# Changing an antibody Fv against a DUF4189 protein

A lysine on a strand of the target, a DUF4189 domain-containing protein from Alphaproteobacteria, sits amid acidic and aromatic side chains of the starting antibody Fv. Nothing here is measured: every structure and outcome comes from a computed prediction.

Target sequence: MKTFVRVLATASLLVAAGTMAQAQCINKAGKGTGGNDDSAKFQAWEAVLQGTDWGMWGAWMASSQTVGVAPGYKVSNVKQRCSAGGALGRECIIQAKLCK

Starting Fv: VH: QVQLLESGGKLVKPGGSLRLSCAASGFTLSEYFMIWIRQAPGKGLEWISYINPDSDIKIYADSLMGRFTISRDNAKNSLYLQMNSLRTEDTAVYYCARDEEIYVSDGGSTDVIDHWGQGTLVTVSS VL: DIVMTQSPLSLPVTPGEPASISCRSSQSLVNPDGRTLLEWYLQKPGQSPQLLIYLVSNRASGVPDRFSGSGSGTDFTLKISRVEAEDAGVYYCMQNFQLPYTFGGGTKVEIK

The two are predicted to dock like this:
Amino acid sequence: MKTFVRVLATASLLVAAGTMAQAQCINKAGKGTGGNDDSAKFQAWEAVLQGTDWGMWGAWMASSQTVGVAPGYKVSNVKQRCSAGGALGRECIIQAKLCK
Amino acid sequence: QVQLLESGGKLVKPGGSLRLSCAASGFTLSEYFMIWIRQAPGKGLEWISYINPDSDIKIYADSLMGRFTISRDNAKNSLYLQMNSLRTEDTAVYYCARDEEIYVSDGGSTDVIDHWGQGTLVTVSS
Amino acid sequence: DIVMTQSPLSLPVTPGEPASISCRSSQSLVNPDGRTLLEWYLQKPGQSPQLLIYLVSNRASGVPDRFSGSGSGTDFTLKISRVEAEDAGVYYCMQNFQLPYTFGGGTKVEIK
Repeated sequence: MKTFVRVLATASLLVAAGTMAQAQCINKAGKGTGGNDDSAKFQAWEAVLQGTDWGMWGAWMASSQTVGVAPGYKVSNVKQRCSAGGALGRECIIQAKLCK
Repeated sequence: QVQLLESGGKLVKPGGSLRLSCAASGFTLSEYFMIWIRQAPGKGLEWISYINPDSDIKIYADSLMGRFTISRDNAKNSLYLQMNSLRTEDTAVYYCARDEEIYVSDGGSTDVIDHWGQGTLVTVSS
Repeated sequence: DIVMTQSPLSLPVTPGEPASISCRSSQSLVNPDGRTLLEWYLQKPGQSPQLLIYLVSNRASGVPDRFSGSGSGTDFTLKISRVEAEDAGVYYCMQNFQLPYTFGGGTKVEIK
């Protein structure tokens, strides 16, 4: 009897529909280095944007260039950590949830 | 009803190892940032570790000096803290906690620690 | 790391009287979006901590309006307009501006 495969396929379709309704959210992290925390955070945030949507990164570069802003996305769950490291002296990691 | 329940705290000798567990119920643990926070007897709160939903980012307080490892098992809806090379200054109640987004009326938000477990006591003593 | 300094360390209060707790951060907690990432937690005797205030001044669900938070930049205050017996415990400020999240040393509020 091969009935369990068909039951799973039906349940998967319902789950997939629910997943697609979740507004296309992703979690992204980026790492940056710099001579101070501000420049390392800037590079870290660029990596987050580039890892999410290159067109959005381009819009960001053409607009505010503000760490924590993602044009066309809702940004939440921002976590950041800076420490000594990298060739320039400071290293920062930023992670965020981006929802469209 | 969200619940977090820590277990595994006990008396260990310096240099020993111990694994703490945190069982989550009422929510899907893999959707949340999870935290370990400790409190030495008669002292304040110290954040010690973070794990993101995808488990590919794990962050530790520098005071741990690489001796602890956070992990999760999503199938068991459980969070873990592996503690190695224990020292007397690691004596504390260890809390498992959930990080959650909360909103204000103007649409802004921040993250808060909305649920804490009861804590489990680790004593490191000769 | 951001150092959070609380005062006083101990605060005996007569029931019905106001209480005020100070918290200072070693650097600004203001995000580029203008929000200030400062929270207050209460740990009642024998209990785990619980959220009281987020974003400097917003009360968490179920927190009575006798609790109010204020401040800006690096200087913050938690006020209790009329202290009640159930308010006894240790109050902590916390910054979630960056990791590691750091707590103040705590202020023990005691009911006389």

Numbering is sequential along each chain. That lysine, target K79, forms salt bridges with heavy-chain D99 and D111 and lies against heavy-chain F33 and Y50. Nearby, CDR-L3 hydrogen-bonds to target Q80, and heavy-chain D62 pairs with target R81. Each round alters the parent, the best design so far.

## Round 1: heavy-chain N52T, light-chain L99F

Which binds more strongly, this variant or the parent?

Prediction: The parent, which stays.

In the parent, heavy-chain N52 in CDR-H2 hydrogen-bonds to target Q95, while light-chain L99 in CDR-L3 pairs backbones with target Q80 and rests on R81. The variant cannot be placed reliably, so its contacts are unknown. The shorter threonine may fail to reach target Q95.

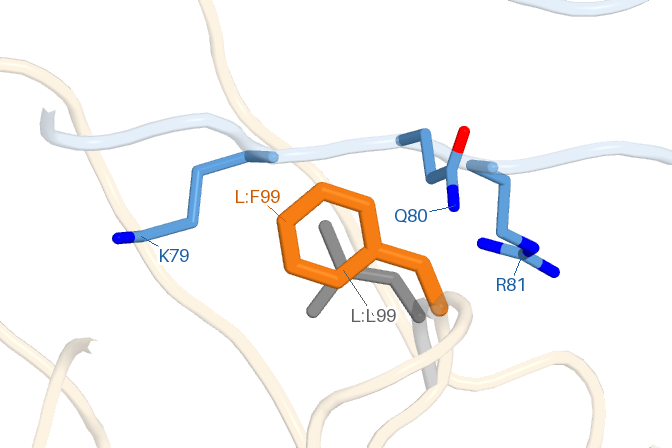
Light-chain L99F on the parent's pose, with the old side chain gray, the new one orange and target K79, Q80 and R81 blue. The close-ups each come from a single predicted structure, whose polar contacts are dashed; a bond that most other predictions lack is treated as absent in the text.

## Round 2: heavy-chain E101L, light-chain Y101R

Would this variant bind more weakly than the parent, or more strongly?

Prediction: Much more weakly, most likely.

Heavy-chain E101 in CDR-H3 lies against target S76, and light-chain Y101 in CDR-L3 grazes target K79. No dependable pose emerges after the changes. Removing an acid and adding a base plausibly suits this lysine-rich surface poorly.

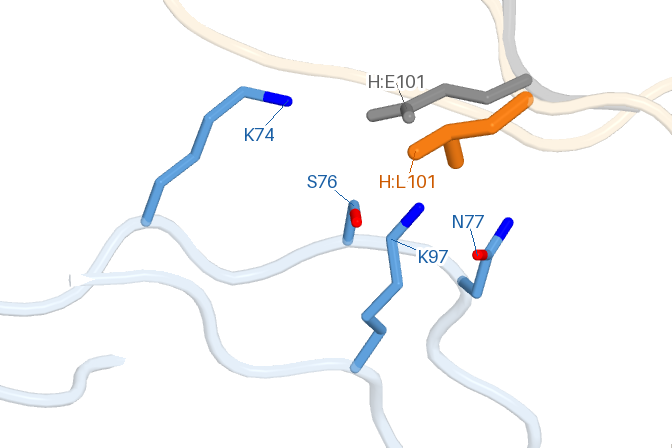
Heavy-chain E101L on the parent's pose, near target K74, S76, N77 and K97.

## Round 3: heavy-chain E101S and Y103W

Do these changes reduce binding?

Prediction: Yes, sharply.

The original CDR-H3 residues meet target S76 and K74, respectively, but the variant's placement is uncertain. Serine gives up charge and reach while tryptophan needs more room, and either could be responsible.

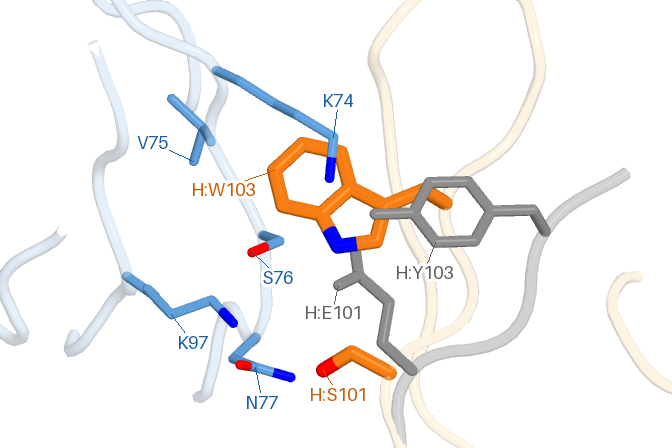
Heavy-chain E101S and Y103W on the parent's pose, near target K74, S76 and K97.

## Round 4: heavy-chain P53S and D111Y

Does this pair damage binding?

Prediction: It does; binding suffers badly.

Heavy-chain P53 in CDR-H2 only brushes target N27, whereas heavy-chain D111 in CDR-H3 hydrogen-bonds to target N77 and pairs with K79. Tyrosine cannot keep that salt bridge, a likely cost, though the variant yields no trustworthy pose to check.

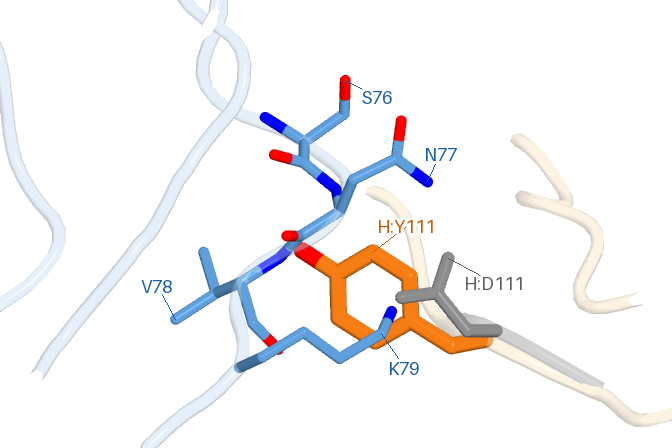
Heavy-chain D111Y on the parent's pose, near target N77 and K79.

## Round 5: heavy-chain Y50D and D99E

Imagine the parent with only these changes. How would its affinity compare?

Prediction: Roughly unchanged, so the parent stays.

Heavy-chain Y50 in CDR-H2 and D99 in CDR-H3 both engage target K79. In the variant the pose moves, the new aspartate skims target Q95, and the glutamate finds no lasting partner. These thinner contacts do not explain the tie.

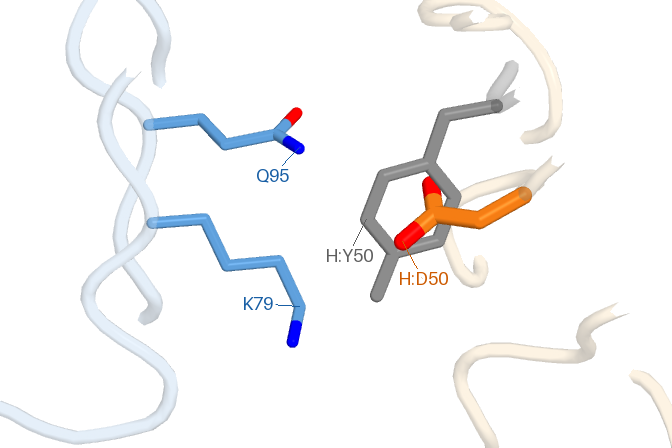
Heavy-chain Y50D with target K79 and Q95.

## Round 6: heavy-chain N52L and D111L

Which ranks as the stronger binder, parent or variant?

Prediction: The parent binds more strongly.

Leucine side chains can reproduce neither the hydrogen bond from heavy-chain N52 to target Q95 nor the polar links from heavy-chain D111 to target N77 and K79. That probably hurts, although the variant's own contacts remain unresolved.

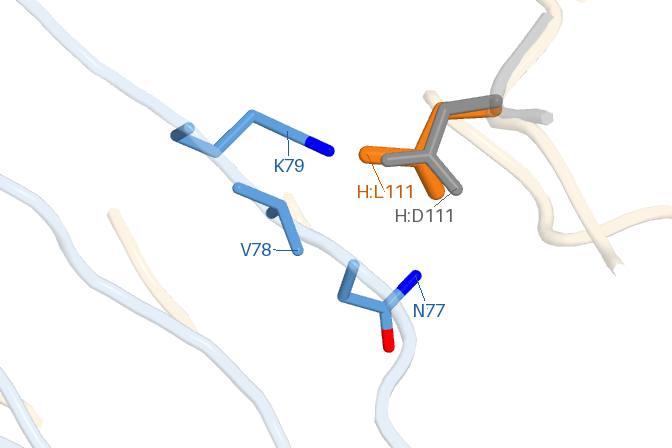
Heavy-chain D111L on the parent's pose, near target N77, V78 and K79.

## Round 7: heavy-chain N52K and P53F

Would binding be weaker or stronger than the parent's?

Prediction: Far weaker, most likely.

These CDR-H2 neighbours face target Q95 and N27, and replacing them leaves no convincing pose. Lysine brings positive charge toward a basic site, and exchanging proline for a bulky ring may reshape the loop.

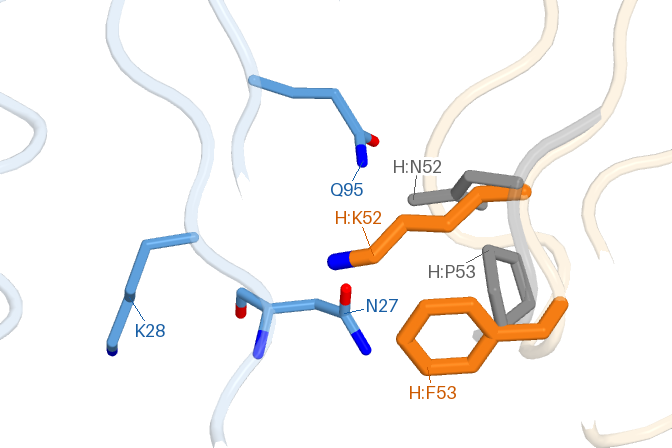
Heavy-chain N52K and P53F on the parent's pose, near target N27, K28 and Q95.

## Round 8: light-chain F97Y and L99I

Do these conservative changes reduce binding?

Prediction: Yes, greatly.

Both original residues hydrogen-bond to target Q80 through their backbones. An added hydroxyl or a branch close to the main chain might disturb that CDR-L3 geometry, but without a reliable pose the cause stays open.

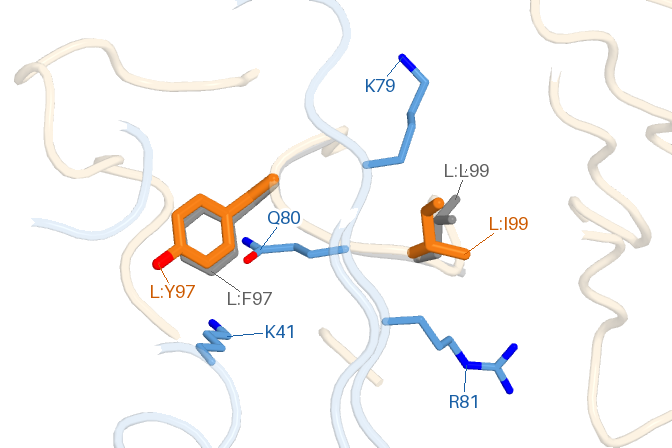
Light-chain L99I and F97Y on the parent's pose, near target K41, K79, Q80 and R81.

## Round 9: heavy-chain S109A, light-chain L99W

Is binding damaged by this pair?

Prediction: It isn't; binding improves greatly, and both changes carry forward.

Light-chain W99 keeps leucine's backbone bond to target Q80 and spreads across target K79, Q80, R81, I93 and Q95. Its broad indole seems suited to the isoleucine and the hydrocarbon stems of the long polar side chains. In CDR-H3, heavy-chain A109 settles against target K97, where serine had no stable contact.

The pose also moves. Heavy-chain E101 and Y103 gain hydrogen bonds to target N27 and K97, respectively, and light-chain N31 bonds to the backbone of target V78. Heavy-chain F33 leaves target N77 and K79, and heavy-chain Y50 also leaves that lysine. Neither change can take sole credit.

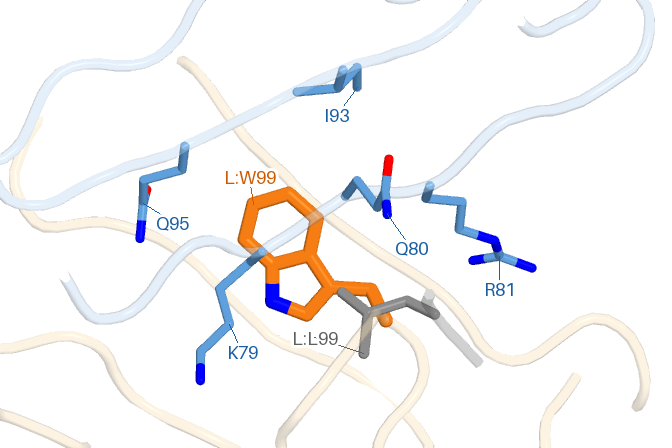
Light-chain L99W with target K79, Q80, R81, I93 and Q95.

## Round 10: heavy-chain T110V, light-chain Q98N

Suppose only these residues differ from the parent. How would affinity compare?

Prediction: Higher affinity, making this the new parent.

Light-chain Q98 in CDR-L3 merely brushes target Q80, while the shorter asparagine hydrogen-bonds to its backbone, suggesting a better-placed amide. Heavy-chain V110 in CDR-H3 grazes target N77, as threonine does, and also target K97.

Heavy-chain D111 switches its salt bridge from target K79 to K97, and heavy-chain Y50 bonds to target Q95. The gain comes despite heavy-chain D62 and Y103 losing their bonds to target R81 and K97, and light-chain R35 nearing the like-charged target K74.

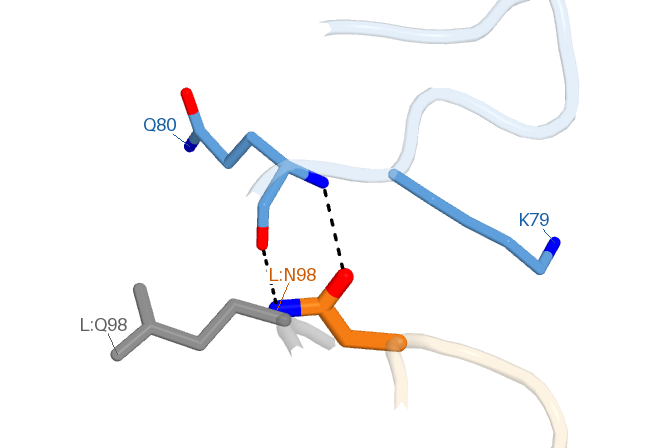
Light-chain Q98N with target K79 and Q80.

## Round 11: heavy-chain L29F, light-chain P32I

Between this variant and the parent, which binds more strongly?

Prediction: The variant appears stronger and becomes the parent.

In CDR-L1, light-chain P32 has no persistent contact, but isoleucine rests on target G68 and V75, a small nonpolar patch that plausibly rewards it. Heavy-chain position 29 in CDR-H1 has no lasting contact either way, though it could act indirectly. Heavy-chain I57 gains packing against target K28 and Q95, heavy-chain D62 regains target R81, and heavy-chain F33 loses target Q95.

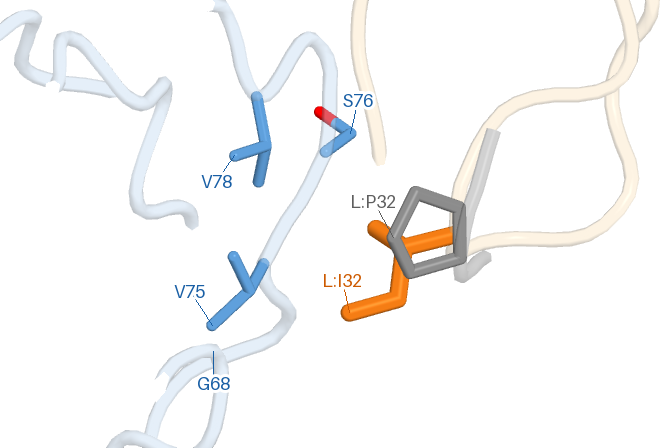
Light-chain P32I with target G68, V75, S76 and V78.

## Round 12: light-chain D33N and F97L

Does this pair reduce binding?

Prediction: Yes, by a wide margin.

Light-chain D33 in CDR-L1 sits against target S76, whereas asparagine only skims that area. Light-chain position 97 stays in slight contact with target V78 and K79. The pose shifts, adding CDR-L3 hydrogen bonds to target Q80 but breaking heavy-chain E101's bond to target N27 and heavy-chain I57's packing against target K28 and Q95. The lost negative charge may contribute.

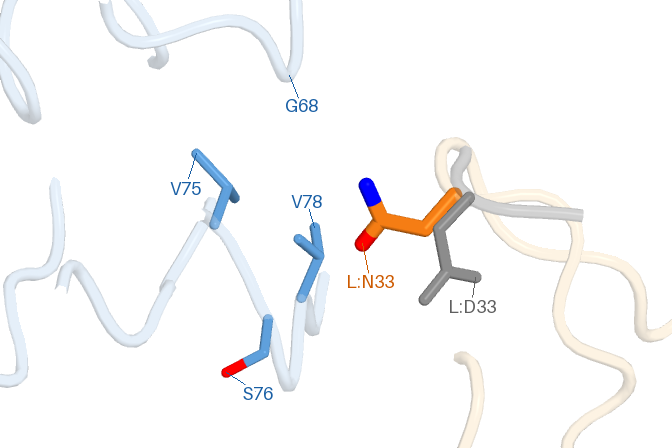
Light-chain D33N near target G68, V75, S76 and V78, with the parent laid onto the new pose.

## Round 13: heavy-chain P53W and G107W

Do these tryptophans harm binding?

Prediction: They do; binding suffers severely.

Heavy-chain position 53 trades target M1 for N27. In CDR-H3, heavy-chain W107 presses on target K74, S76 and C99, where glycine makes only glancing contact. The binder moves, however, pulling heavy-chain I57 off target K28 and Q95 and costing heavy-chain E101 its packing against target K97. The added bulk may spoil the wider fit.

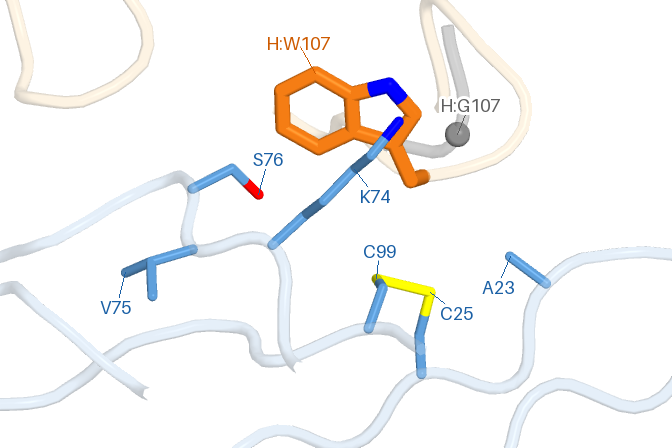
Heavy-chain G107W with target K74, S76 and C99.

## Round 14: heavy-chain D106G, light-chain P100I

Picture the parent with just this pair changed. What happens to affinity?

Prediction: It is much lower.

Heavy-chain D106 in CDR-H3 forms a salt bridge with target K74, and light-chain P100 in CDR-L3 brushes target R81. The variant has no dependable placement. Glycine removes the charge pair, and both changes could loosen their loops.

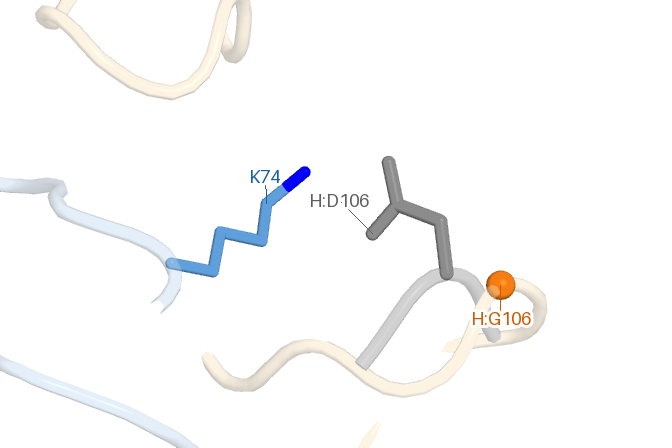
Heavy-chain D106G on the parent's pose, near target K74.

## Round 15: heavy-chain D106F, light-chain N31G

Which holds the target more tightly, variant or parent?

Prediction: The parent, by far.

Heavy-chain F106 only grazes target K74, with no salt bridge. Light-chain N31 in CDR-L1 hydrogen-bonds to target N77 and the V78 backbone, and glycine keeps none of this. As the pose moves, heavy-chain F33 regains target Q95, but heavy-chain I57 and Y103 lose packing. The missing polar links are a likely cause.

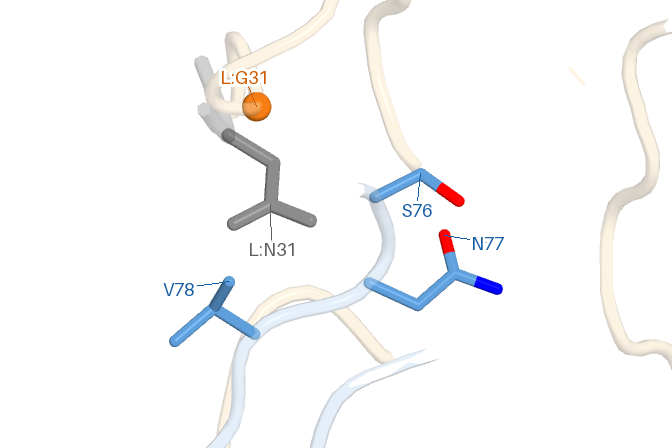
Light-chain N31G with target S76, N77 and V78.

## Round 16: heavy-chain I57E, light-chain W99F

Would this version bind more weakly or more strongly than the parent?

Prediction: Far more weakly, most likely.

Heavy-chain I57 in CDR-H2 covers target K28, A29 and Q95, and light-chain W99 spans target K79, Q80, R81, I93 and Q95. The new contacts cannot be read with confidence. Glutamate probably replaces nonpolar packing poorly, even near a lysine, and phenylalanine offers less surface than tryptophan.

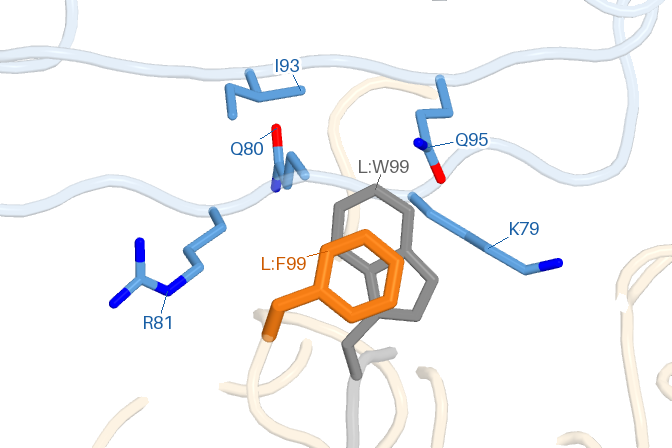
Light-chain W99F with target K79, Q80, R81, I93 and Q95.

## Round 17: heavy-chain I59W, light-chain N31V

Is binding reduced by these changes?

Prediction: Yes, steeply.

Heavy-chain I59 in CDR-H2 lightly touches target R81, I93 and Q95, where another tryptophan might crowd light-chain W99. Valine lacks the amide of light-chain N31, which bonds to target N77 and V78. No reliable pose separates these explanations.

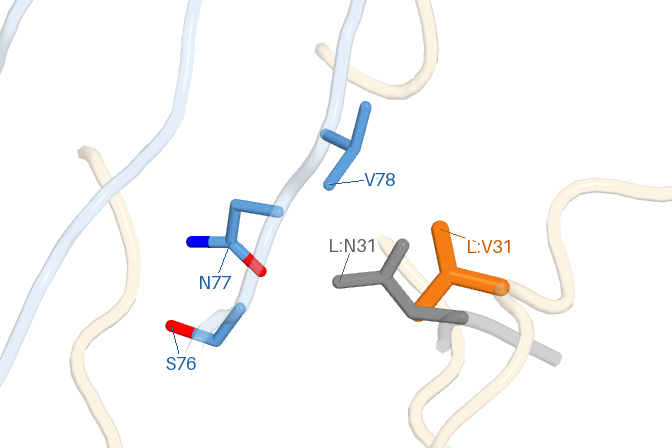
Light-chain N31V with target S76, N77 and V78.

## The resulting design

The best predicted binder is the round 11 design, far ahead of the start and with a confidently modelled interface. It carries heavy-chain L29F, S109A and T110V with light-chain P32I, Q98N and L99W.

Final Fv: VH: QVQLLESGGKLVKPGGSLRLSCAASGFTFSEYFMIWIRQAPGKGLEWISYINPDSDIKIYADSLMGRFTISRDNAKNSLYLQMNSLRTEDTAVYYCARDEEIYVSDGGAVDVIDHWGQGTLVTVSS VL: DIVMTQSPLSLPVTPGEPASISCRSSQSLVNIDGRTLLEWYLQKPGQSPQLLIYLVSNRASGVPDRFSGSGSGTDFTLKISRVEAEDAGVYYCMQNFNWPYTFGGGTKVEIK

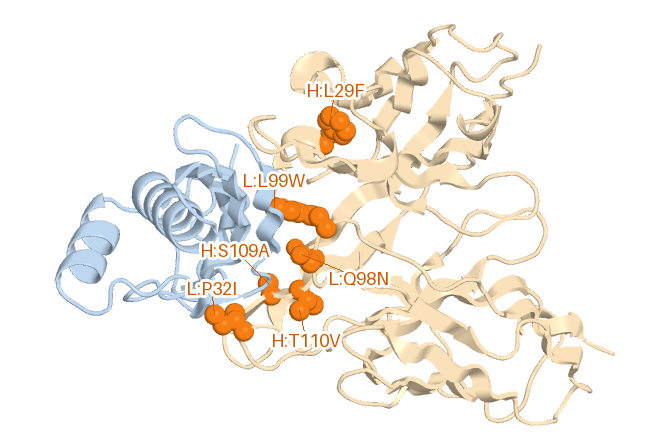
The final complex, with the target pale blue, the binder pale orange and side chains that differ from the start as orange spheres.

## What does this target want from a binder?

The predictions favor a light chain that combines packing with hydrogen bonds to the target's backbone. Light-chain W99 lays a broad aromatic ring across target K79 to R81, I93 and Q95, and light-chain I32 puts an aliphatic group on target G68 and V75. The short amides of light-chain N31 and N98 suit the backbone at target V78 and Q80.

On the heavy chain, they favor acids facing the target's bases: heavy-chain D106 at target K74, heavy-chain E101 and D111 at target K97, and heavy-chain D62 at target R81. Nonpolar heavy-chain I57 and small A109 add packing.

They generally disfavor removing those CDR-H3 acids, adding positive charge, stripping the amide from light-chain N31 or heavy-chain N52, shrinking light-chain W99, or putting large rings at heavy-chain positions 53, 59 and 107. Because every change comes paired with another, each single-position preference remains an inference.